The target was the nucleoid-associated protein A9Q86_08975 from Flavobacteriales: MFGDMMGMMGKLKETQKKVEATKERLHNVLIDMNSHDEKVKVTITANRTLKSITIDDELLQDKDMLEDYLILTINKAIARATTVHETEVSAVAKEGMPNIPGMDMFK

The starting binder was a nanobody, numbered here sequentially along its chain: QVQLVESGGGLVQAGGSLRLSCAASGRYFSYLTMAWFRQAPGKEREFVAAVSRSGSTNYADSVKGRFTISRDNAKNTVFLQMNSLKPEDTAVYYCAASLVGDDGRDVDDYDYWGQGTQVTVSS

Backbone model:
């Protein structure tokens, strides 16, 4: 039916706007990730933009250890930010379009 | 980098005991949370036990009272004492370590992994 198609297209457009607004809000959601000894501290947004990195001076004496700390801390921060991002976006997408074929791609 | 090497696996009768060891290389062992996971054929890797840098322990419900995790920071080694073994404990056992984040029960919480040691419990 033409009216059913127009209603569904309107819902998709509205949902896309809500998703984009959610992504804009996520710039203000900060995630901290620290090594267990606090020698590396990373802050990232839920859109996966790094805001700060703090490094204890002791690590500056050992390049290999510093690199390990940084890689692990940053990658875990990115993974946490990705989880937050996907959870927020998926919730908004599912609210707007339940039972639509292909809905699993929003998870 | 941390390298983890497990040992002590083998074949044991149900009701028996086995002690696994995990030797860690690297300069920051005392900063790590150490854990054991296991994977039975056709199943996902599952949490068994963990010991934090401060010595706090936690266990999966299926092994509480039967398994004991411990660590020796002087020797860079973590142990899993497995008592009252059951056929359902049959799995490859993996040593794991975490340097960053919260100490958890998920595979993704752990940064370093050993190659595993087979434990087979016969009935």

The site combined a helical face of the target (D64, M65, D68, Y69, L72, T73, K76) with strand residues M33 and N34 and loop residues S35, H36, D37, K39 and D62. The nanobody's CDR1 lay against D37, D62, M65 and D68, while CDR3 ran from the strand across H36 to L72 and K76. All structures and effects described here came from computational prediction, with nothing measured.

The first round combined Y31→W in CDR1 with D111→N in CDR3, and was predicted to impair binding. Y31 had packed against target D37, while D111 had touched target L72 and formed a salt bridge with K76. The variant could not be placed reliably, so either the larger ring or the lost charge may have been responsible.

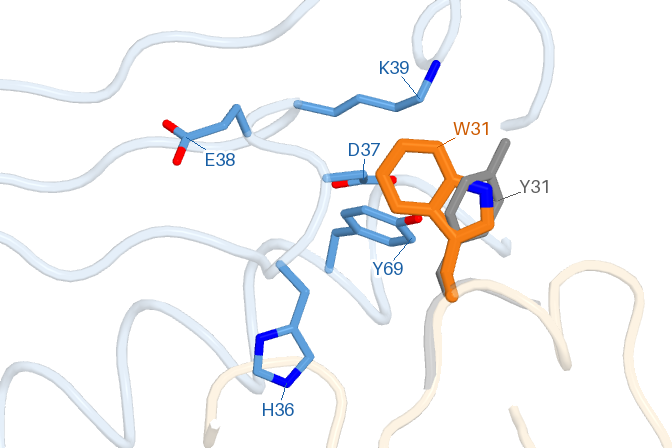
Y31→W overlaid on the earlier pose near target D37 and Y69, with old side chains gray, new ones orange and target residues blue. Each close-up shows one of several predicted models, with close polar atoms joined by dashes; some don't hold up in repeat predictions, and the text doesn't count them.

Next came Y31→H alone, and the modelled interaction got stronger. Where tyrosine had simply packed on target D37, histidine hydrogen-bonded to both D37 and Y69. A compact ring that can donate and accept hydrogen bonds apparently suited this polar edge. This design became the incumbent.

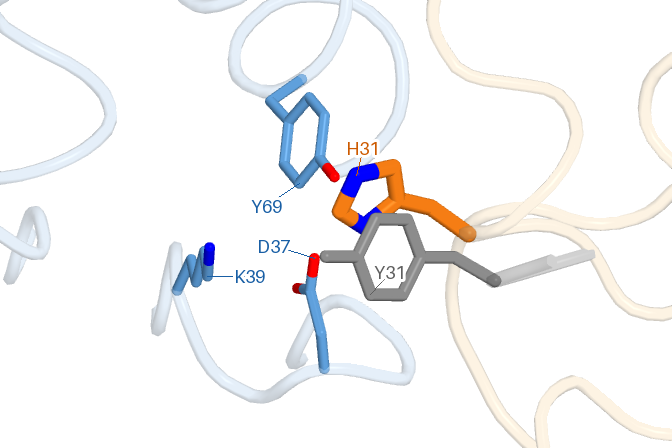
Y31→H beside target D37, K39 and Y69.

G26→R with Y28→I, both in CDR1, was predicted to be neutral. Arginine added a salt bridge to target D68 where glycine had made no steady contact. Isoleucine gave up tyrosine's hydrogen bond to D68 but packed on M65, D68 and Y69. Binder H31 gained packing on the helix and lost its bond to target D37. Gains and losses seemed to cancel, and the incumbent stayed.

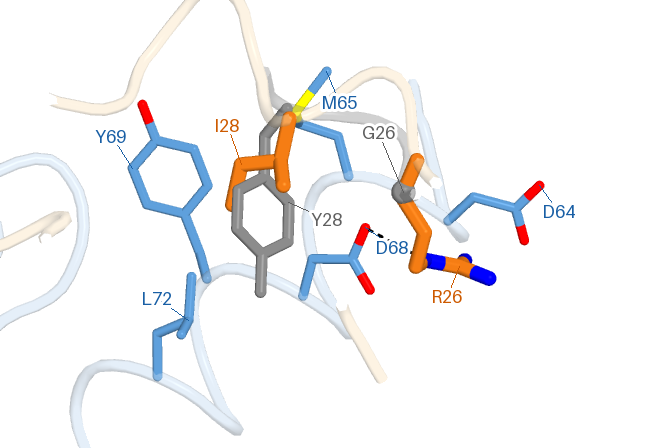
G26→R and Y28→I near target M65, D68 and Y69, with the old binder overlaid on the new pose.

Pairing L99→P with G101→I in CDR3 was predicted to be strongly deleterious. L99 had packed on target Y69 and L72, and the backbones of L99 and G101 had hydrogen-bonded to those of target H36 and N34, respectively. No dependable pose emerged. Proline lacks an amide hydrogen and isoleucine restricts a backbone more than glycine, so either could have disrupted that pairing.

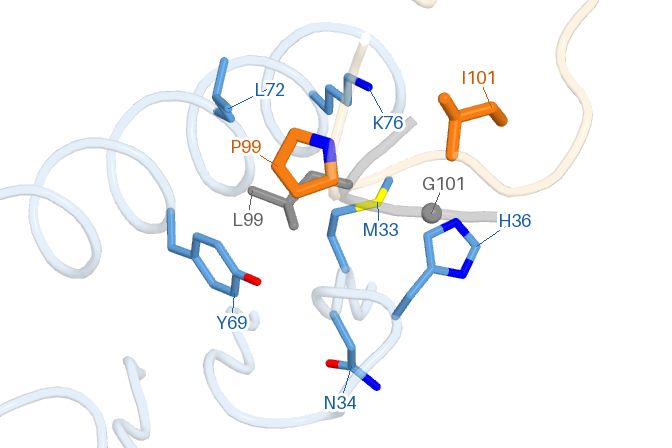
L99→P and G101→I near target N34, H36, Y69 and L72.

With S98→P and L99→F, the modelled interaction became much weaker, and the binder's position was uncertain. S98 had made two hydrogen bonds to target H36, next to the backbone bond from L99. Proline may have distorted this stretch, or phenylalanine may have crowded the helix.

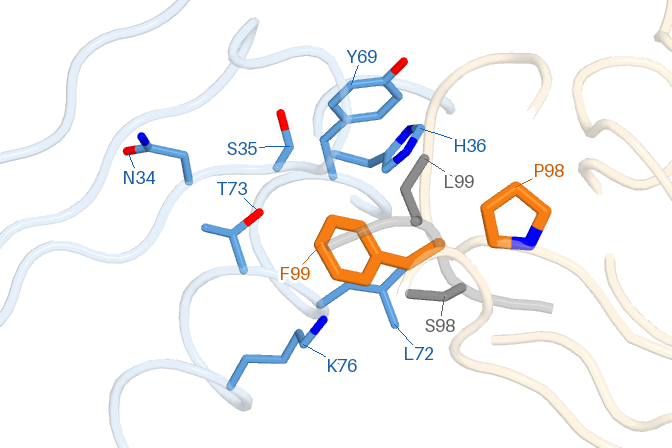
S98→P and L99→F near target H36, Y69 and L72.

The following round tried G101→N with D111→F, which was predicted to impair binding severely. It removed both the flexible glycine beside target N34 and H36 and the carboxylate paired with target K76. Without a trustworthy complex, their contributions could not be separated.

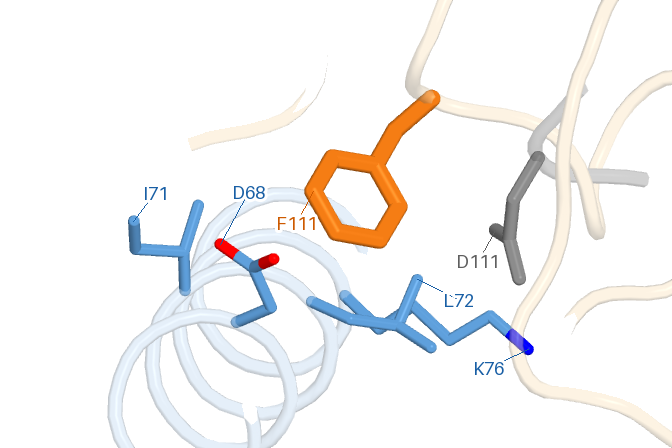
D111→F near target L72 and K76.

V100→F on its own was predicted to be highly deleterious. Valine had nestled between strand and helix, against target M33, S35, L72, T73 and K76. The variant found no convincing placement, perhaps because the ring could not be accommodated as this binder sat. The Y31→H design remained the incumbent.

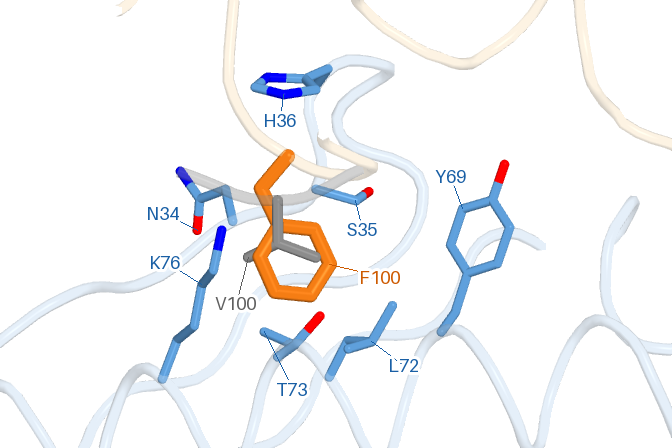
V100→F overlaid on the earlier pose near target S35, L72, T73 and K76.

G26→R, Y28→I and V100→F were then made together, and the combination was predicted to improve binding. R26 again paired with target D68, and I28 packed on M65, D68 and Y69. F100 kept all of valine's packing partners and added N34. The CDR1 pair had been neutral and the phenylalanine deleterious in the predictions, so the gain depended on combining them. Possibly the altered CDR1 seated the binder in a way that admitted the ring. All three were carried forward.

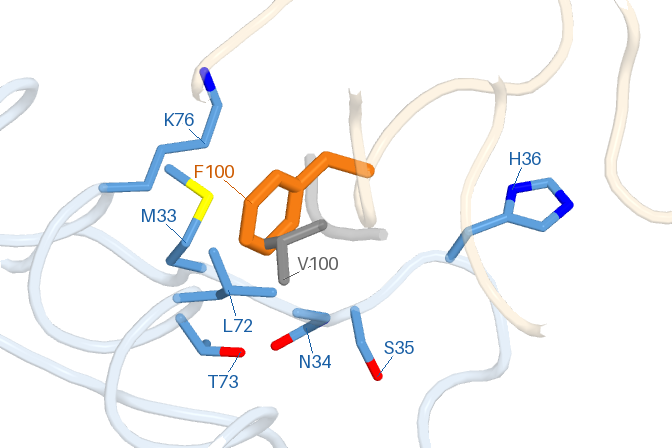
V100→F among target M33, N34, S35, L72, T73 and K76.

R53→S in CDR2, together with G101→S, was predicted to be beneficial. R53 had packed on target H36, and G101 no longer had a steady contact in this incumbent. Both serines only grazed H36, while binder H31 gained a backbone hydrogen bond to it. Less bulk at 53 may have let the target loop settle closer, though neither substitution was tested alone. Both were kept.

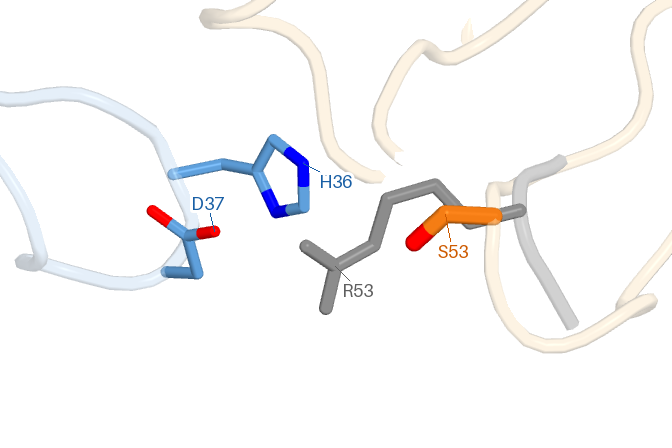
R53→S beside target H36 and D37.

Reverting CDR1 with R26→G and I28→Y made the modelled interaction far weaker. The salt bridge from 26 to target D68 disappeared, and tyrosine packed on D68 and L72 instead of M65 and Y69. Binder R27 abandoned target D62 and M65 for D64 and D68. This rearrangement supported the idea that the CDR1 pair positioned the F100-bearing binder.

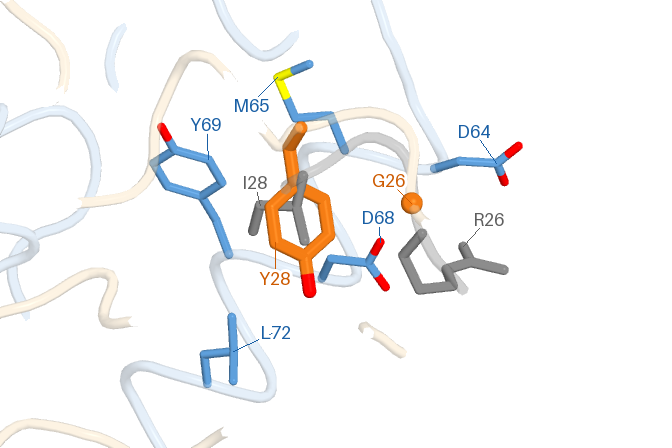
R26→G and I28→Y along target D64, M65, D68, Y69 and L72.

S54→R in CDR2 was predicted to leave binding about the same and was not kept. Neither side chain made steady contact with the target, so the added charge apparently had no partner.

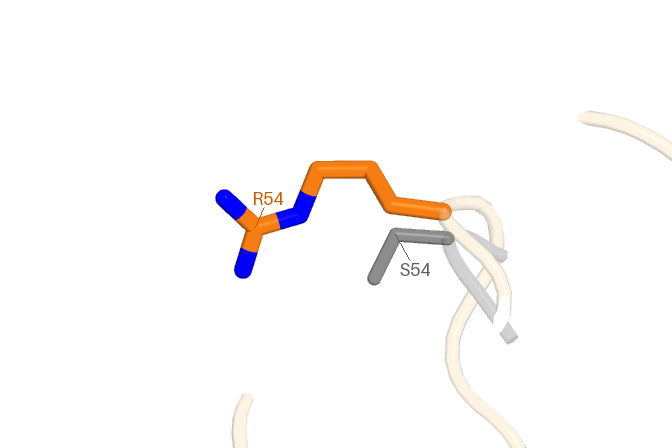
S54→R, with no target residue close enough to draw.

For I28→E, the prediction was a large loss of binding. Glutamate still touched target M65 and D68 but lost Y69, and it brought a negative charge close to D68. Repulsion and poorer hydrophobic packing were the likely causes.

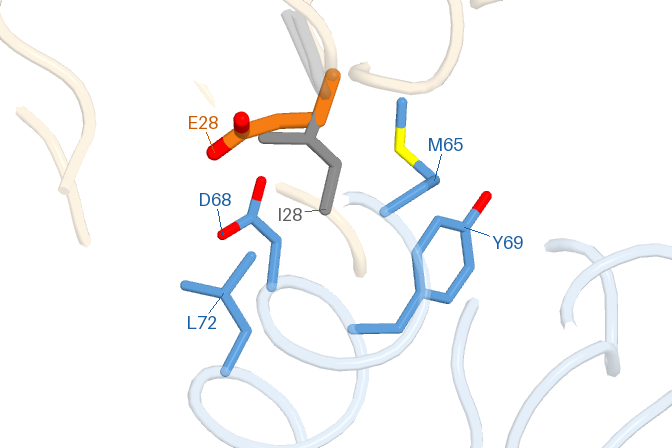
I28→E near target M65, D68 and Y69.

A round of I28→W, S53→Y and L99→F was predicted to be markedly deleterious. W28 packed on target D64, M65 and D68 but not Y69. Y53 gained packing on target H36 and D37 and a hydrogen bond to the H36 backbone, while F99 kept most of leucine's contacts. Meanwhile, the bonds from binder R26 to target D68 and from binder H31 to target Y69 were lost. The added bulk seemed to disturb CDR1, although no single ring could be blamed.

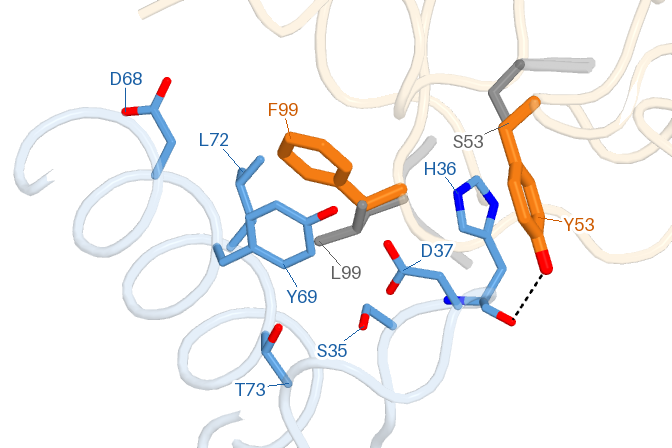
S53→Y and L99→F near target H36, D37, Y69 and L72.

D108→T in CDR3 was predicted to be neutral, and the incumbent stood. Both residues hydrogen-bonded to target K76 through the backbone, which probably explained why the side chain mattered little.

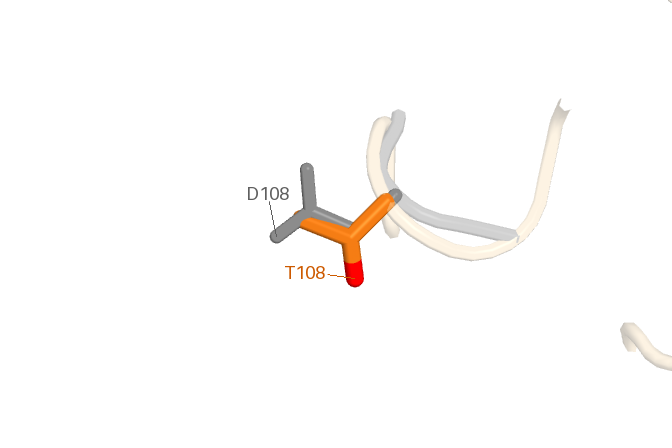
D108→T, shown without target residues because none is near enough to draw.

With Y112→L in CDR3, the modelled interaction strengthened, giving a new incumbent. Both side chains packed on target L72, and binder R26 regained packing on target D68. Leucine may have fitted this aliphatic surface more comfortably, but the contacts alone did not explain the gain.

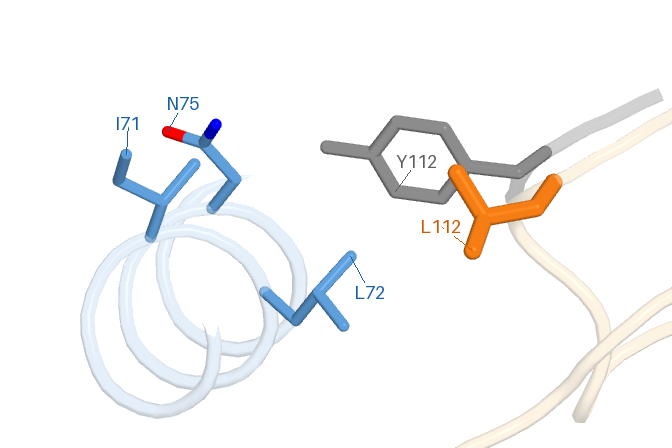
Y112→L beside target I71, L72 and N75.

I28→Y, H31→F and F100→V together were predicted to impair binding heavily. Y28 traded target Y69 for L72, and F31 kept its packing but could not form histidine's hydrogen bond to Y69. V100 reached only target M33 and K76. Any of these losses could have contributed, and the incumbent was retained.

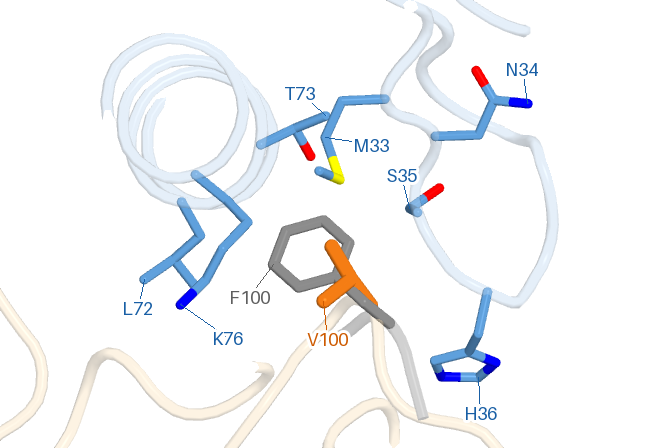
F100→V near target M33, N34, S35, L72, T73 and K76.

The best design overall carried G26→R, Y28→I, Y31→H, R53→S, V100→F, G101→S and Y112→L. It had a confidently modelled interface and was predicted to bind far better than the start: QVQLVESGGGLVQAGGSLRLSCAASRRIFSHLTMAWFRQAPGKEREFVAAVSSSGSTNYADSVKGRFTISRDNAKNTVFLQMNSLKPEDTAVYYCAASLFSDDGRDVDDYDLWGQGTQVTVSS

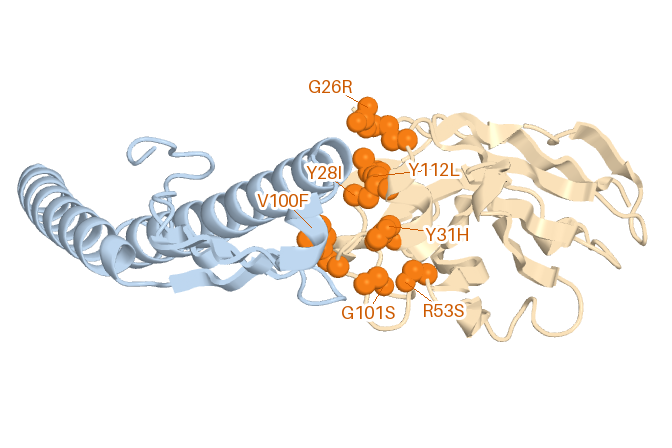
The final complex, with the target pale blue, the binder pale orange and the substituted side chains as orange spheres.

For this target, the predictions favored a CDR1 with arginines at 26 and 27 facing target D68 and D62, a compact hydrophobe at 28 on target M65 and Y69, and histidine at 31 bonding to Y69. In CDR3 they favored leucine at 99 with its backbone paired to target H36, leucine at 112 on target L72, and retaining D111 opposite target K76. Phenylalanine at 100, between strand and helix, was favored only alongside R26 and I28. Serines at 53 and 101 helped as a pair, while the substitutions at 54 and 108 made little difference.

The predictions argued most clearly against an acidic side chain at 28, beside target D68. Prolines at 98 or 99, replacement of D111, and aromatics introduced at 28, 53 or 99 also fared poorly, although each was tested only alongside other substitutions.